# Side-chain edits in a minibinder against a hemerythrin-like protein

The target is a hemerythrin-like domain-containing protein from Geobacteraceae.

Target sequence: MPIIEWKDCYVVGIQEIDQHHQSLVQYLNKTYDHFREGHQLDPSVLEILIDYSMQHFGCEERWMENSSYPKLGTHKDEHRQFRAKISQLKKKRALDTKASVELLWFLCNWVTHHIRETDAEFGRYLSTKSRHGVTTT

Starting binder: SLFARFMSASPSERKRILREAARIIRESGNERLLELLRSMLEAEEEEEEGGGDGADAAFEEFANFDLSDEDALDFLEAFERAMQ

This is the structural model for those sequences.
Amino acid sequence: MPIIEWKDCYVVGIQEIDQHHQSLVQYLNKTYDHFREGHQLDPSVLEILIDYSMQHFGCEERWMENSSYPKLGTHKDEHRQFRAKISQLKKKRALDTKASVELLWFLCNWVTHHIRETDAEFGRYLSTKSRHGVTTT
Amino acid sequence: SLFARFMSASPSERKRILREAARIIRESGNERLLELLRSMLEAEEEEEEGGGDGADAAFEEFANFDLSDEDALDFLEAFERAMQ
């Protein structure tokens, strides 16, 4: 059973970002499957997931800068909180089983919240901005 | 999604899941995990009473609770079953 099931409500409406979100979800599910197969979280696999997330954040921030998104600062704050929490978990202890479950729980919650709440809000902003002439009578 | 469903559920649904996980664990007799689940339930009840964002309270209890590797796997198994 995947730790995150992709759903249509996760679609934000920006193809580049939606592709990144699908890849993040798929990679997190793969990481969870490896863990559940009786292995500890592989630190190298985890680092790849984290690095991909940072590249994705850069893409989002560029989209928001280019569109003058008013909440860019708040969005960067979420990205900063992700970095801080990941650093805390990695420093707190070795990736034993309890720490692995804690990290997976954090990643699952953060990714789904970020997709469903924060990036969806940006998607609505861009849709409204690009369609403002259509929404006038 | 396992943890996403829990975190996005209503306070009453989160408490139902935690009670079901506790019922599953009670059958195995793991007193340490029962202590954790009780703490998580109490955190949910306190957060709901205070009107706060209750989902983070249960996660913080798990994060701060000291568990062996076997107990962490047993927790995950019970949590998955309770979500079904």
């Amino acid at each position: 059973m995947p730790i995150i099931e992709w759903k249509d409500c996760y679609v934000v409406g920006i193809q580049e970002i939606d592709q990144h979100h699908q890849s993040l979800v798929q990679y997190l599910n793969k990481t969870y499957d490896h863990f559940r197969e009786g292995h500890q979280l592989d630190p190298s696999v985890l680092e790849i997931l984290i690095d991909y997330s940072m590249q994705h954040f850069g893409c989002e921030e560029r989209w928001m800068e280019n569109s003058s998104y008013p909440k860019l600062g708040t969005h960067k704050d979420e990205h900063r909180q992700f970095r801080a929490k990941i650093s805390q978990l990695k420093k707190k202890r070795a990736l034993d089983t309890k720490a692995s479950v804690e990290l997976l729980w954090f990643l699952c919650n953060w990714v789904t919240h970020h997709i469903r709440e924060t990036d969806a809000e940006f998607g609505r902003y861009l849709s409204t901005k690009s369609r403002h002439g259509v929404t006038t009578t | 999604s396992l943890f996403a469903r829990f975190m996005s559920a209503s306070p009453s649904e989160r408490k139902r899941i935690l009670r079901e996980a506790a019922r599953i664990i009670r059958e195995s007799g793991n007193e340490r995990l029962l202590e954790l689940l009780r703490s998580m339930l109490e955190a949910e009840e306190e957060e709901e009473e205070g009107g706060g964002d209750g989902a983070d309270a249960a996660f913080e209890e798990f994060a701060n609770f000291d568990l062996s590797d076997e107990d962490a796997l047993d927790f995950l198994e019970a949590f998955e079953r309770a979500m079904q």

All structures and outcomes here are computed predictions, and none has been measured in the laboratory.

## M7V+P11R+D56W

In the starting binder, Met7 of helix 1 lies against target Trp105 and Asn109, Pro11 of helix 2 has no steady contact, and Asp56 of helix 4 grazes target Asn109. The modeled complex suggests that M7V+P11R+D56W greatly tightens binding, and this variant becomes the running best.

Val7 meets target Asn109 and Thr112, Trp56 covers target Phe106 and Asn109, and Arg11 finds no partner. Replacing a carboxylate with a broad ring plausibly buries more nonpolar surface, although no single edit can be credited.

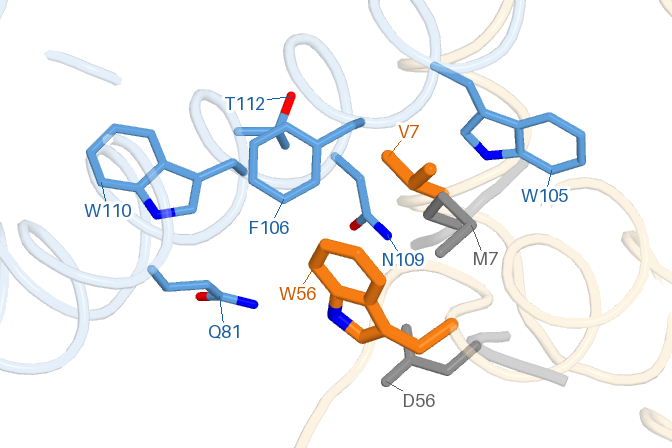
M7V and D56W near target Trp105, Phe106, Asn109 and Thr112, with old side chains gray, new ones orange and target residues blue. Throughout, dashed lines are the polar contacts of just the one model drawn; the text goes by what most predictions agree on, which may be fewer bonds.

## F62M+L73V

Binder Phe62, in helix 4, nestles among target Lys98, Val101, Glu102 and Trp105, while Leu73, in helix 5, touches target His39 and Thr97. If you make F62M+L73V, predicted binding drops sharply. The model cannot place the binder reliably, perhaps because both replacements fill less space, and the edits are dropped.

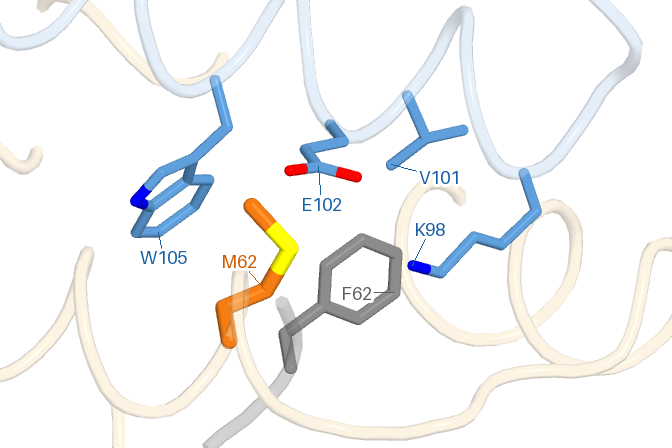
F62M beside target Lys98, Val101, Glu102 and Trp105.

## F3M+F62L+A72I

Binder Phe3, in helix 1, contacts target Ile3, Trp105 and Cys108. Phe62 shares that tryptophan, and Ala72, in helix 5, sits against target Thr97 and Lys98. The complex bearing F3M+F62L+A72I is predicted to be far looser than the running best, which stands. No dependable arrangement emerges; the loss of two rings, crowding by isoleucine, or both could be responsible.

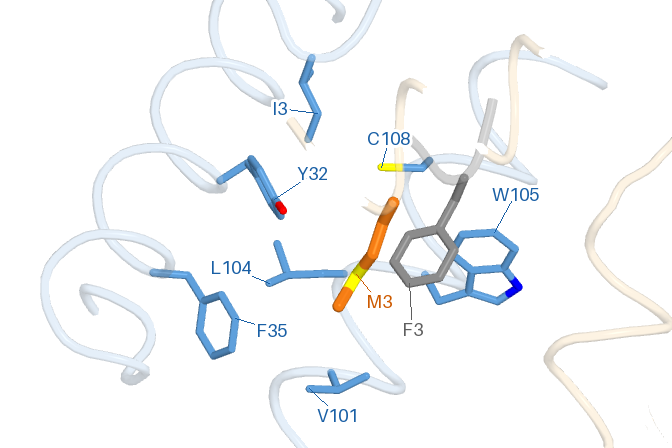
F3M among target Ile3, Leu104, Trp105 and Cys108.

## F59R

Binder Phe59, in helix 4, rests on target Glu102, Trp105 and Phe106. The prediction flags F59R for a large possible loss of affinity, and it is not kept.

Arg59 contacts target Asn109 instead. Binder Trp56 leaves target Phe106, and binder Phe62 releases target Lys98, while helix 1 gains some contacts. A charged group apparently suits this largely aromatic patch poorly, even with a glutamate nearby.

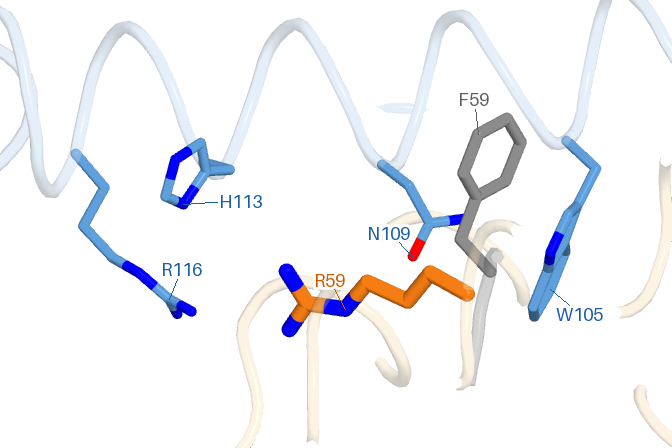
F59R near target Trp105, Asn109, His113 and Arg116, with the old binder laid onto the new pose.

## L67G

Binder Leu67, in the loop before helix 5, leans on target Lys98. Binding after L67G is predicted to be weaker, so leucine stays.

Gly67 hardly reaches the lysine. Binder Glu80 also loses its hydrogen bond to target Tyr32, while binder Phe59 gains target Lys85. Besides removing packing, glycine may make the loop more flexible and costlier to order.

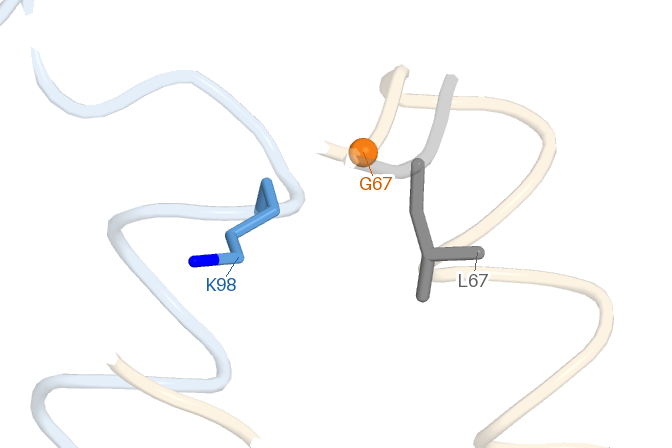
L67G beside target Lys98.

## M40V

Binder Met40 extends from helix 3 to target Trp105. Carrying M40V, the modeled complex appears less stable than the running best, and the edit is set aside. Val40 has no steady target contact, although binder Phe59 again picks up target Lys85. The short, branched side chain probably cannot span the gap.

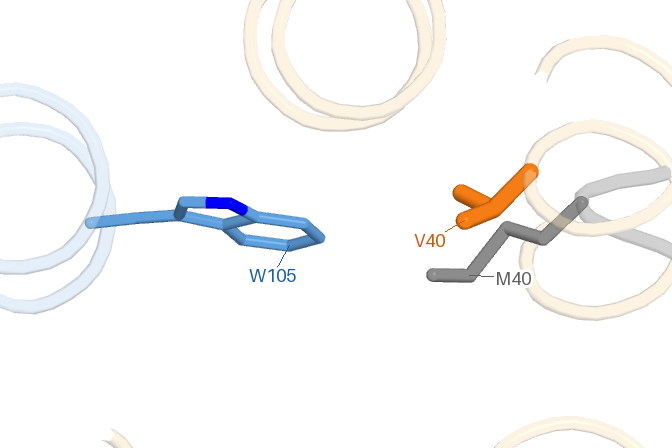
M40V beside target Trp105.

## F3S+A63M+D69G

Binder Phe3 lies against target Ile3, Trp105 and Cys108. Ala63, in helix 4, touches target Glu102 and hydrogen-bonds through its backbone to target Lys98. Asp69, in helix 5, bonds to the backbone of target Thr97, near the like charge of target Asp96. Modeling suggests that F3S+A63M+D69G greatly loosens binding, and the running best is unchanged.

The binder's placement becomes uncertain. Any relief of charge repulsion seems outweighed, possibly by the lost ring and hydrogen bond.

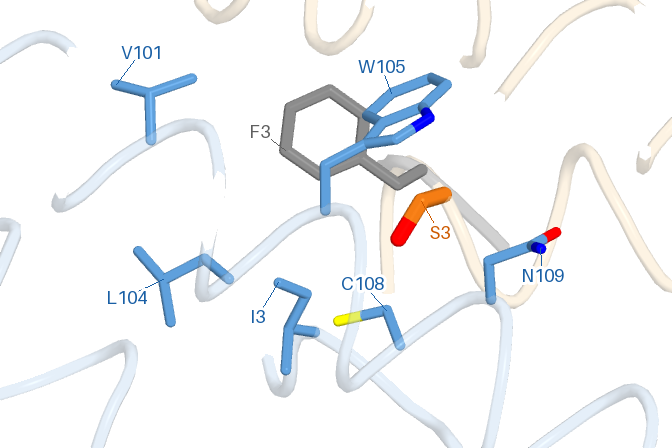
F3S among target Ile3, Leu104, Trp105 and Cys108.

## A58Y+F75Y+E80G

Binder Ala58, in helix 4, skims target Trp105. In helix 5, Phe75 presses on that same ring, and Glu80 forms a hydrogen bond with target Tyr32 and a salt bridge with target Arg36. If you make A58Y+F75Y+E80G, expected binding falls steeply, so none is retained. Without a trustworthy structure, crowding, a buried hydroxyl and lost polar pairing all remain possible causes.

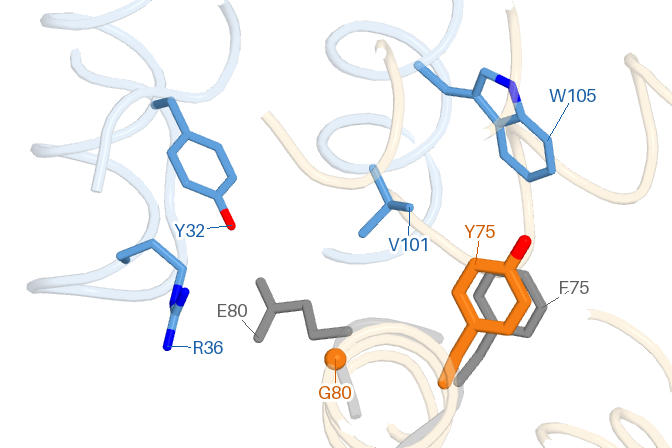
F75Y and E80G near target Tyr32, Arg36 and Trp105, with the variant laid onto the earlier design's pose.

## A72T

Binder Ala72 presents its methyl group to target Thr97 and Lys98. The complex bearing A72T is predicted to be tighter, and this variant becomes the running best.

Thr72 keeps both neighbors and adds target Val101, suggesting that a small branch fills spare room. Elsewhere, binder Ser1 hydrogen-bonds to the backbone of target Ile3, and binder Phe59 meets target Lys85. Binder Leu67 and Glu80 lose their links to target Lys98 and Tyr32, respectively, so neither link seems essential.

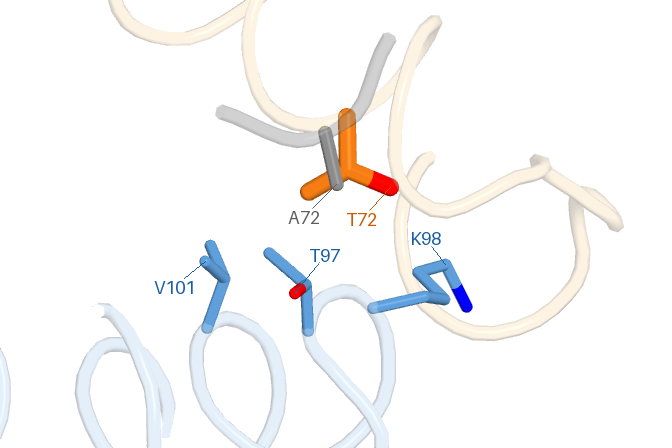
A72T beside target Thr97, Lys98 and Val101.

## L2F+S28A

Binder Leu2, in helix 1, only brushes target Tyr32, and Ser28, in helix 2, has no steady target contact. The prediction flags L2F+S28A for a possible affinity gain, and both edits join the running best.

Phe2 settles against target Trp105, while Ala28 remains unengaged. Binder Phe3 gains target Leu104 and binder Val7 gains target Cys108, though binder Ser1 lets go of target Ile3. The new aromatic contact is a plausible cause, but alanine could also help by stabilizing its helix.

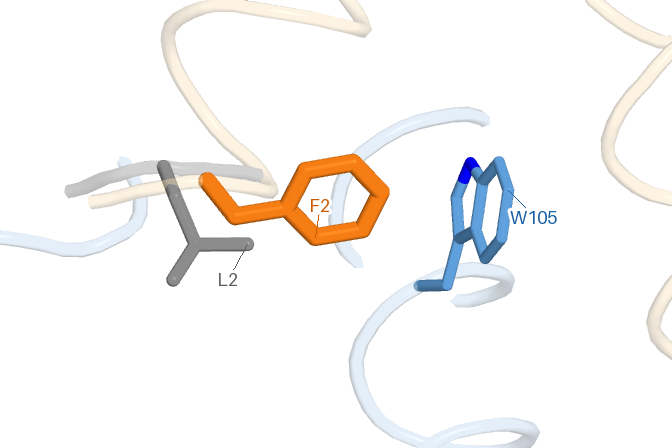
L2F beside target Trp105.

## F62K+A63P

Binder Phe62 and Ala63 both touch target Glu102 and hold target Lys98 through backbone hydrogen bonds. Binding after F62K+A63P is predicted to be much weaker, and the pair is discarded.

The model finds no convincing fit. Lysine would put a charge where a ring met target Val101 and Trp105, and proline may distort the backbone that makes those bonds.

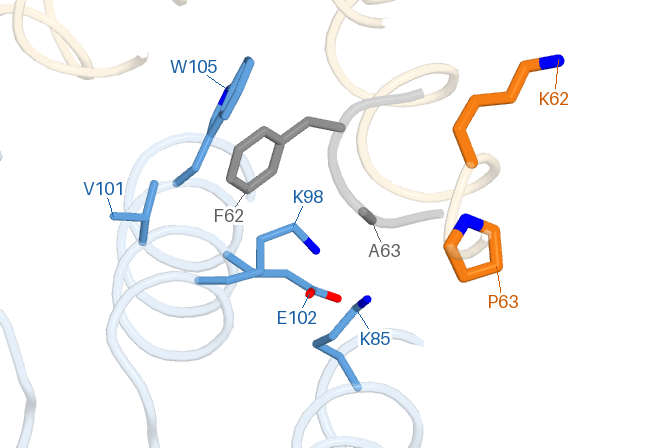
F62K and A63P near target Lys98, Glu102 and Trp105, with the variant laid onto the earlier design's pose.

## S1W+F62E

The binder's terminal Ser1 touches target Tyr32, and its Phe62 spans target Lys98, Val101, Glu102 and Trp105. Carrying S1W+F62E, the computed complex appears far less stable than the running best, which stands.

Its geometry is unresolved. Glutamate may forfeit nonpolar packing and repel target Glu102, but the effect of the new tryptophan cannot be separated out.

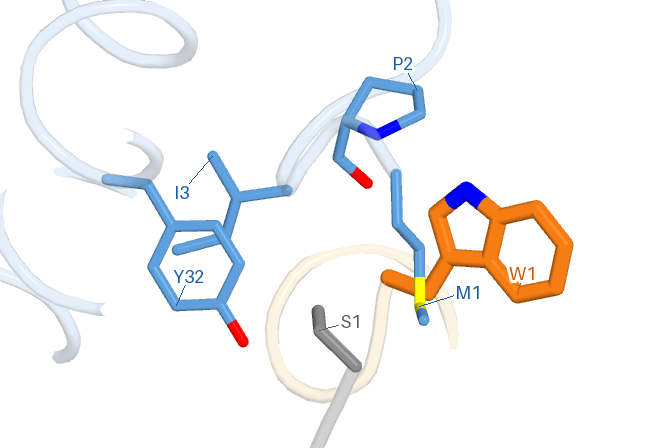
S1W near target Met1, Pro2, Ile3 and Tyr32.

## V7A+A55E+W56S

Binder Val7 contacts target Cys108, Asn109 and Thr112. In helix 4, Ala55 grazes target Asn109, and Trp56 covers target Phe106, Asn109 and Trp110. The modeled complex suggests that V7A+A55E+W56S loosens binding, so it is not carried forward.

Ala7 loses target Thr112, Ser56 has no steady partner, and binder Ser1 leaves target Tyr32. Glu55 reaches target Phe106, but probably cannot replace the surface buried by the larger side chains.

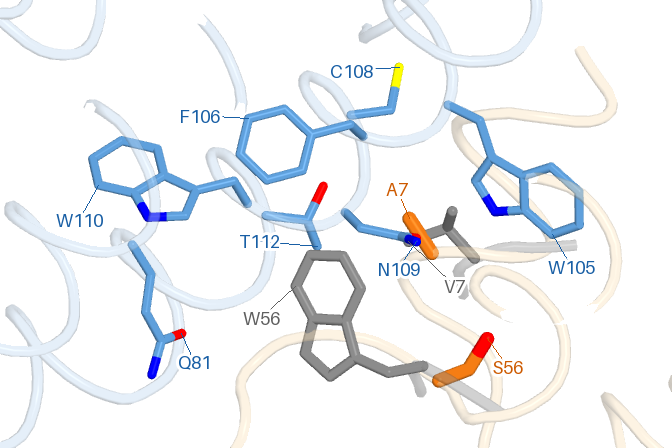
V7A and W56S near target Phe106, Asn109, Trp110 and Thr112.

## L76N

Binder Leu76, in helix 5, fits against target Phe35 and Val101. The complex bearing L76N is expected to be far looser, and leucine is retained. The model no longer settles on a binding mode. Asparagine is roughly similar in size, so the likely problem is a polar amide facing side chains that offer it no hydrogen bonds.

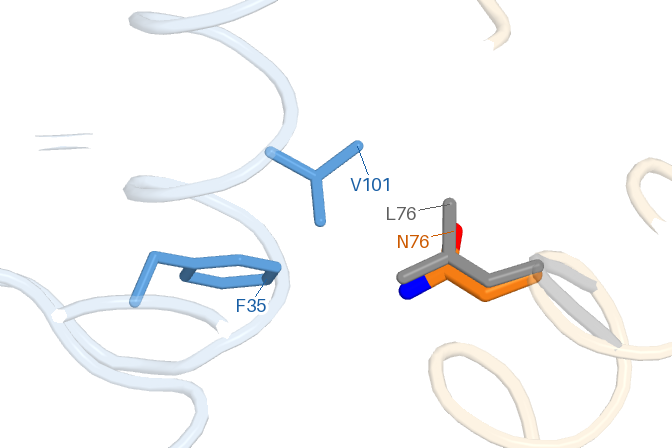
L76N beside target Phe35 and Val101, with the variant laid onto the earlier design's pose.

## V7L+F62Q+L73S

Binder Val7 meets target Cys108, Asn109 and Thr112, Phe62 lies along the target helix between Lys98 and Trp105, and Leu73 touches target His39 and Thr97. The prediction flags V7L+F62Q+L73S for a large possible affinity loss, and the edits are dropped. No reliable contacts can be read, though making two nonpolar positions polar is a reasonable explanation.

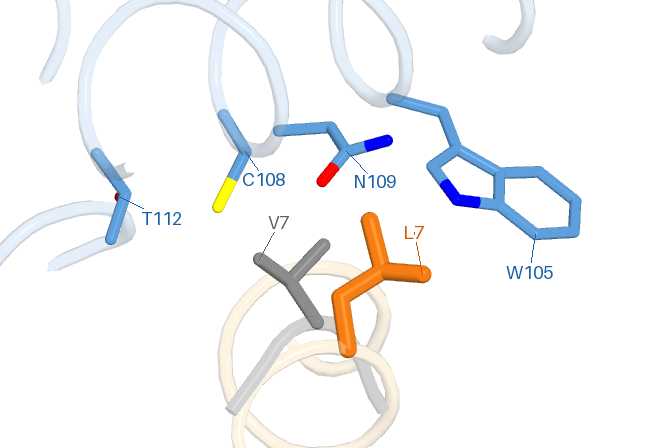
V7L near target Cys108, Asn109 and Thr112, with the variant laid onto the earlier design's pose.

## M40L

Binder Met40 still touches target Trp105. Binding after M40L is predicted to be weaker, so methionine stays. Like valine, leucine makes no steady target contact here. Nonpolar character alone seems insufficient, and methionine's long, unbranched reach probably matters.

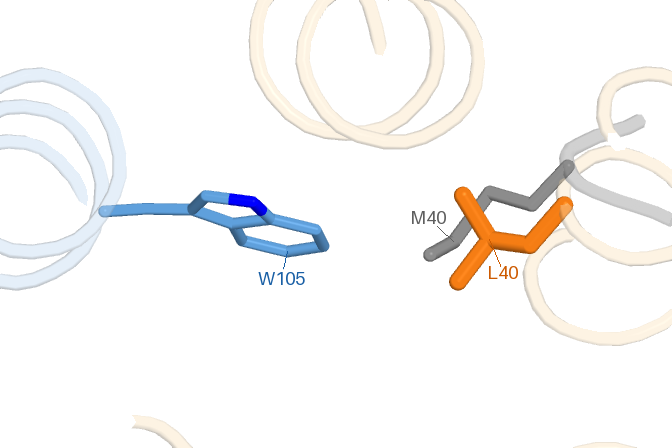
M40L beside target Trp105.

## L2F+M7V+P11R+S28A+D56W+A72T

The overall best design carries these edits and is predicted to bind far better than the starting binder, with a confidently modeled interface.

Final binder: SFFARFVSASRSERKRILREAARIIREAGNERLLELLRSMLEAEEEEEEGGGDGAWAAFEEFANFDLSDEDTLDFLEAFERAMQ

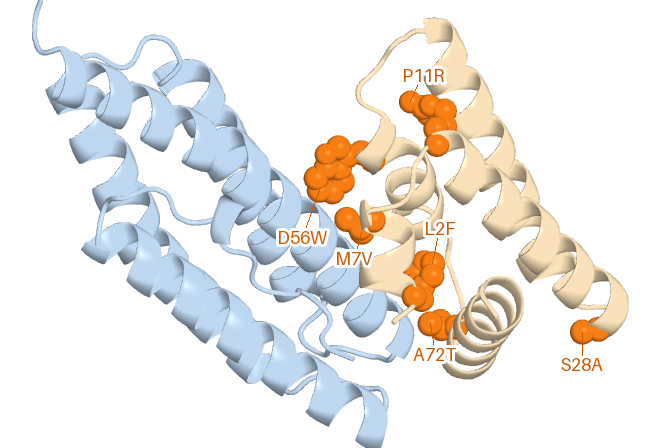
The whole final complex, with the target pale blue, the binder pale orange and side chains that differ from the start as orange spheres.

## What this target wants from a binder

The predictions favor a nonpolar, largely aromatic enclosure around target Trp105, supplied by binder Phe2, Phe3, Phe6, Met40, Ala58, Phe59, Phe62 and Phe75. Single edits support phenylalanine over arginine at binder position 59 and methionine over branched residues at 40. Every variant that replaces binder Phe3 or Phe62 fares far worse, though always with other edits present.

Around this center, the models favor binder Leu76 against target Phe35 and Val101, a small branched Thr72 reaching target Val101, and leucine over glycine at binder position 67. Binder Val7 and Trp56 extend the interface around target Asn109, with support only from combined edits. The final model also retains hydrogen bonds from the binder backbone at 62, 63 and 65 to target Lys98.

The predictions argue against putting charged or polar groups at the main nonpolar contacts and against shortening side chains that must reach the target. More tentatively, they discourage glycine or proline in the helices that carry those contacts.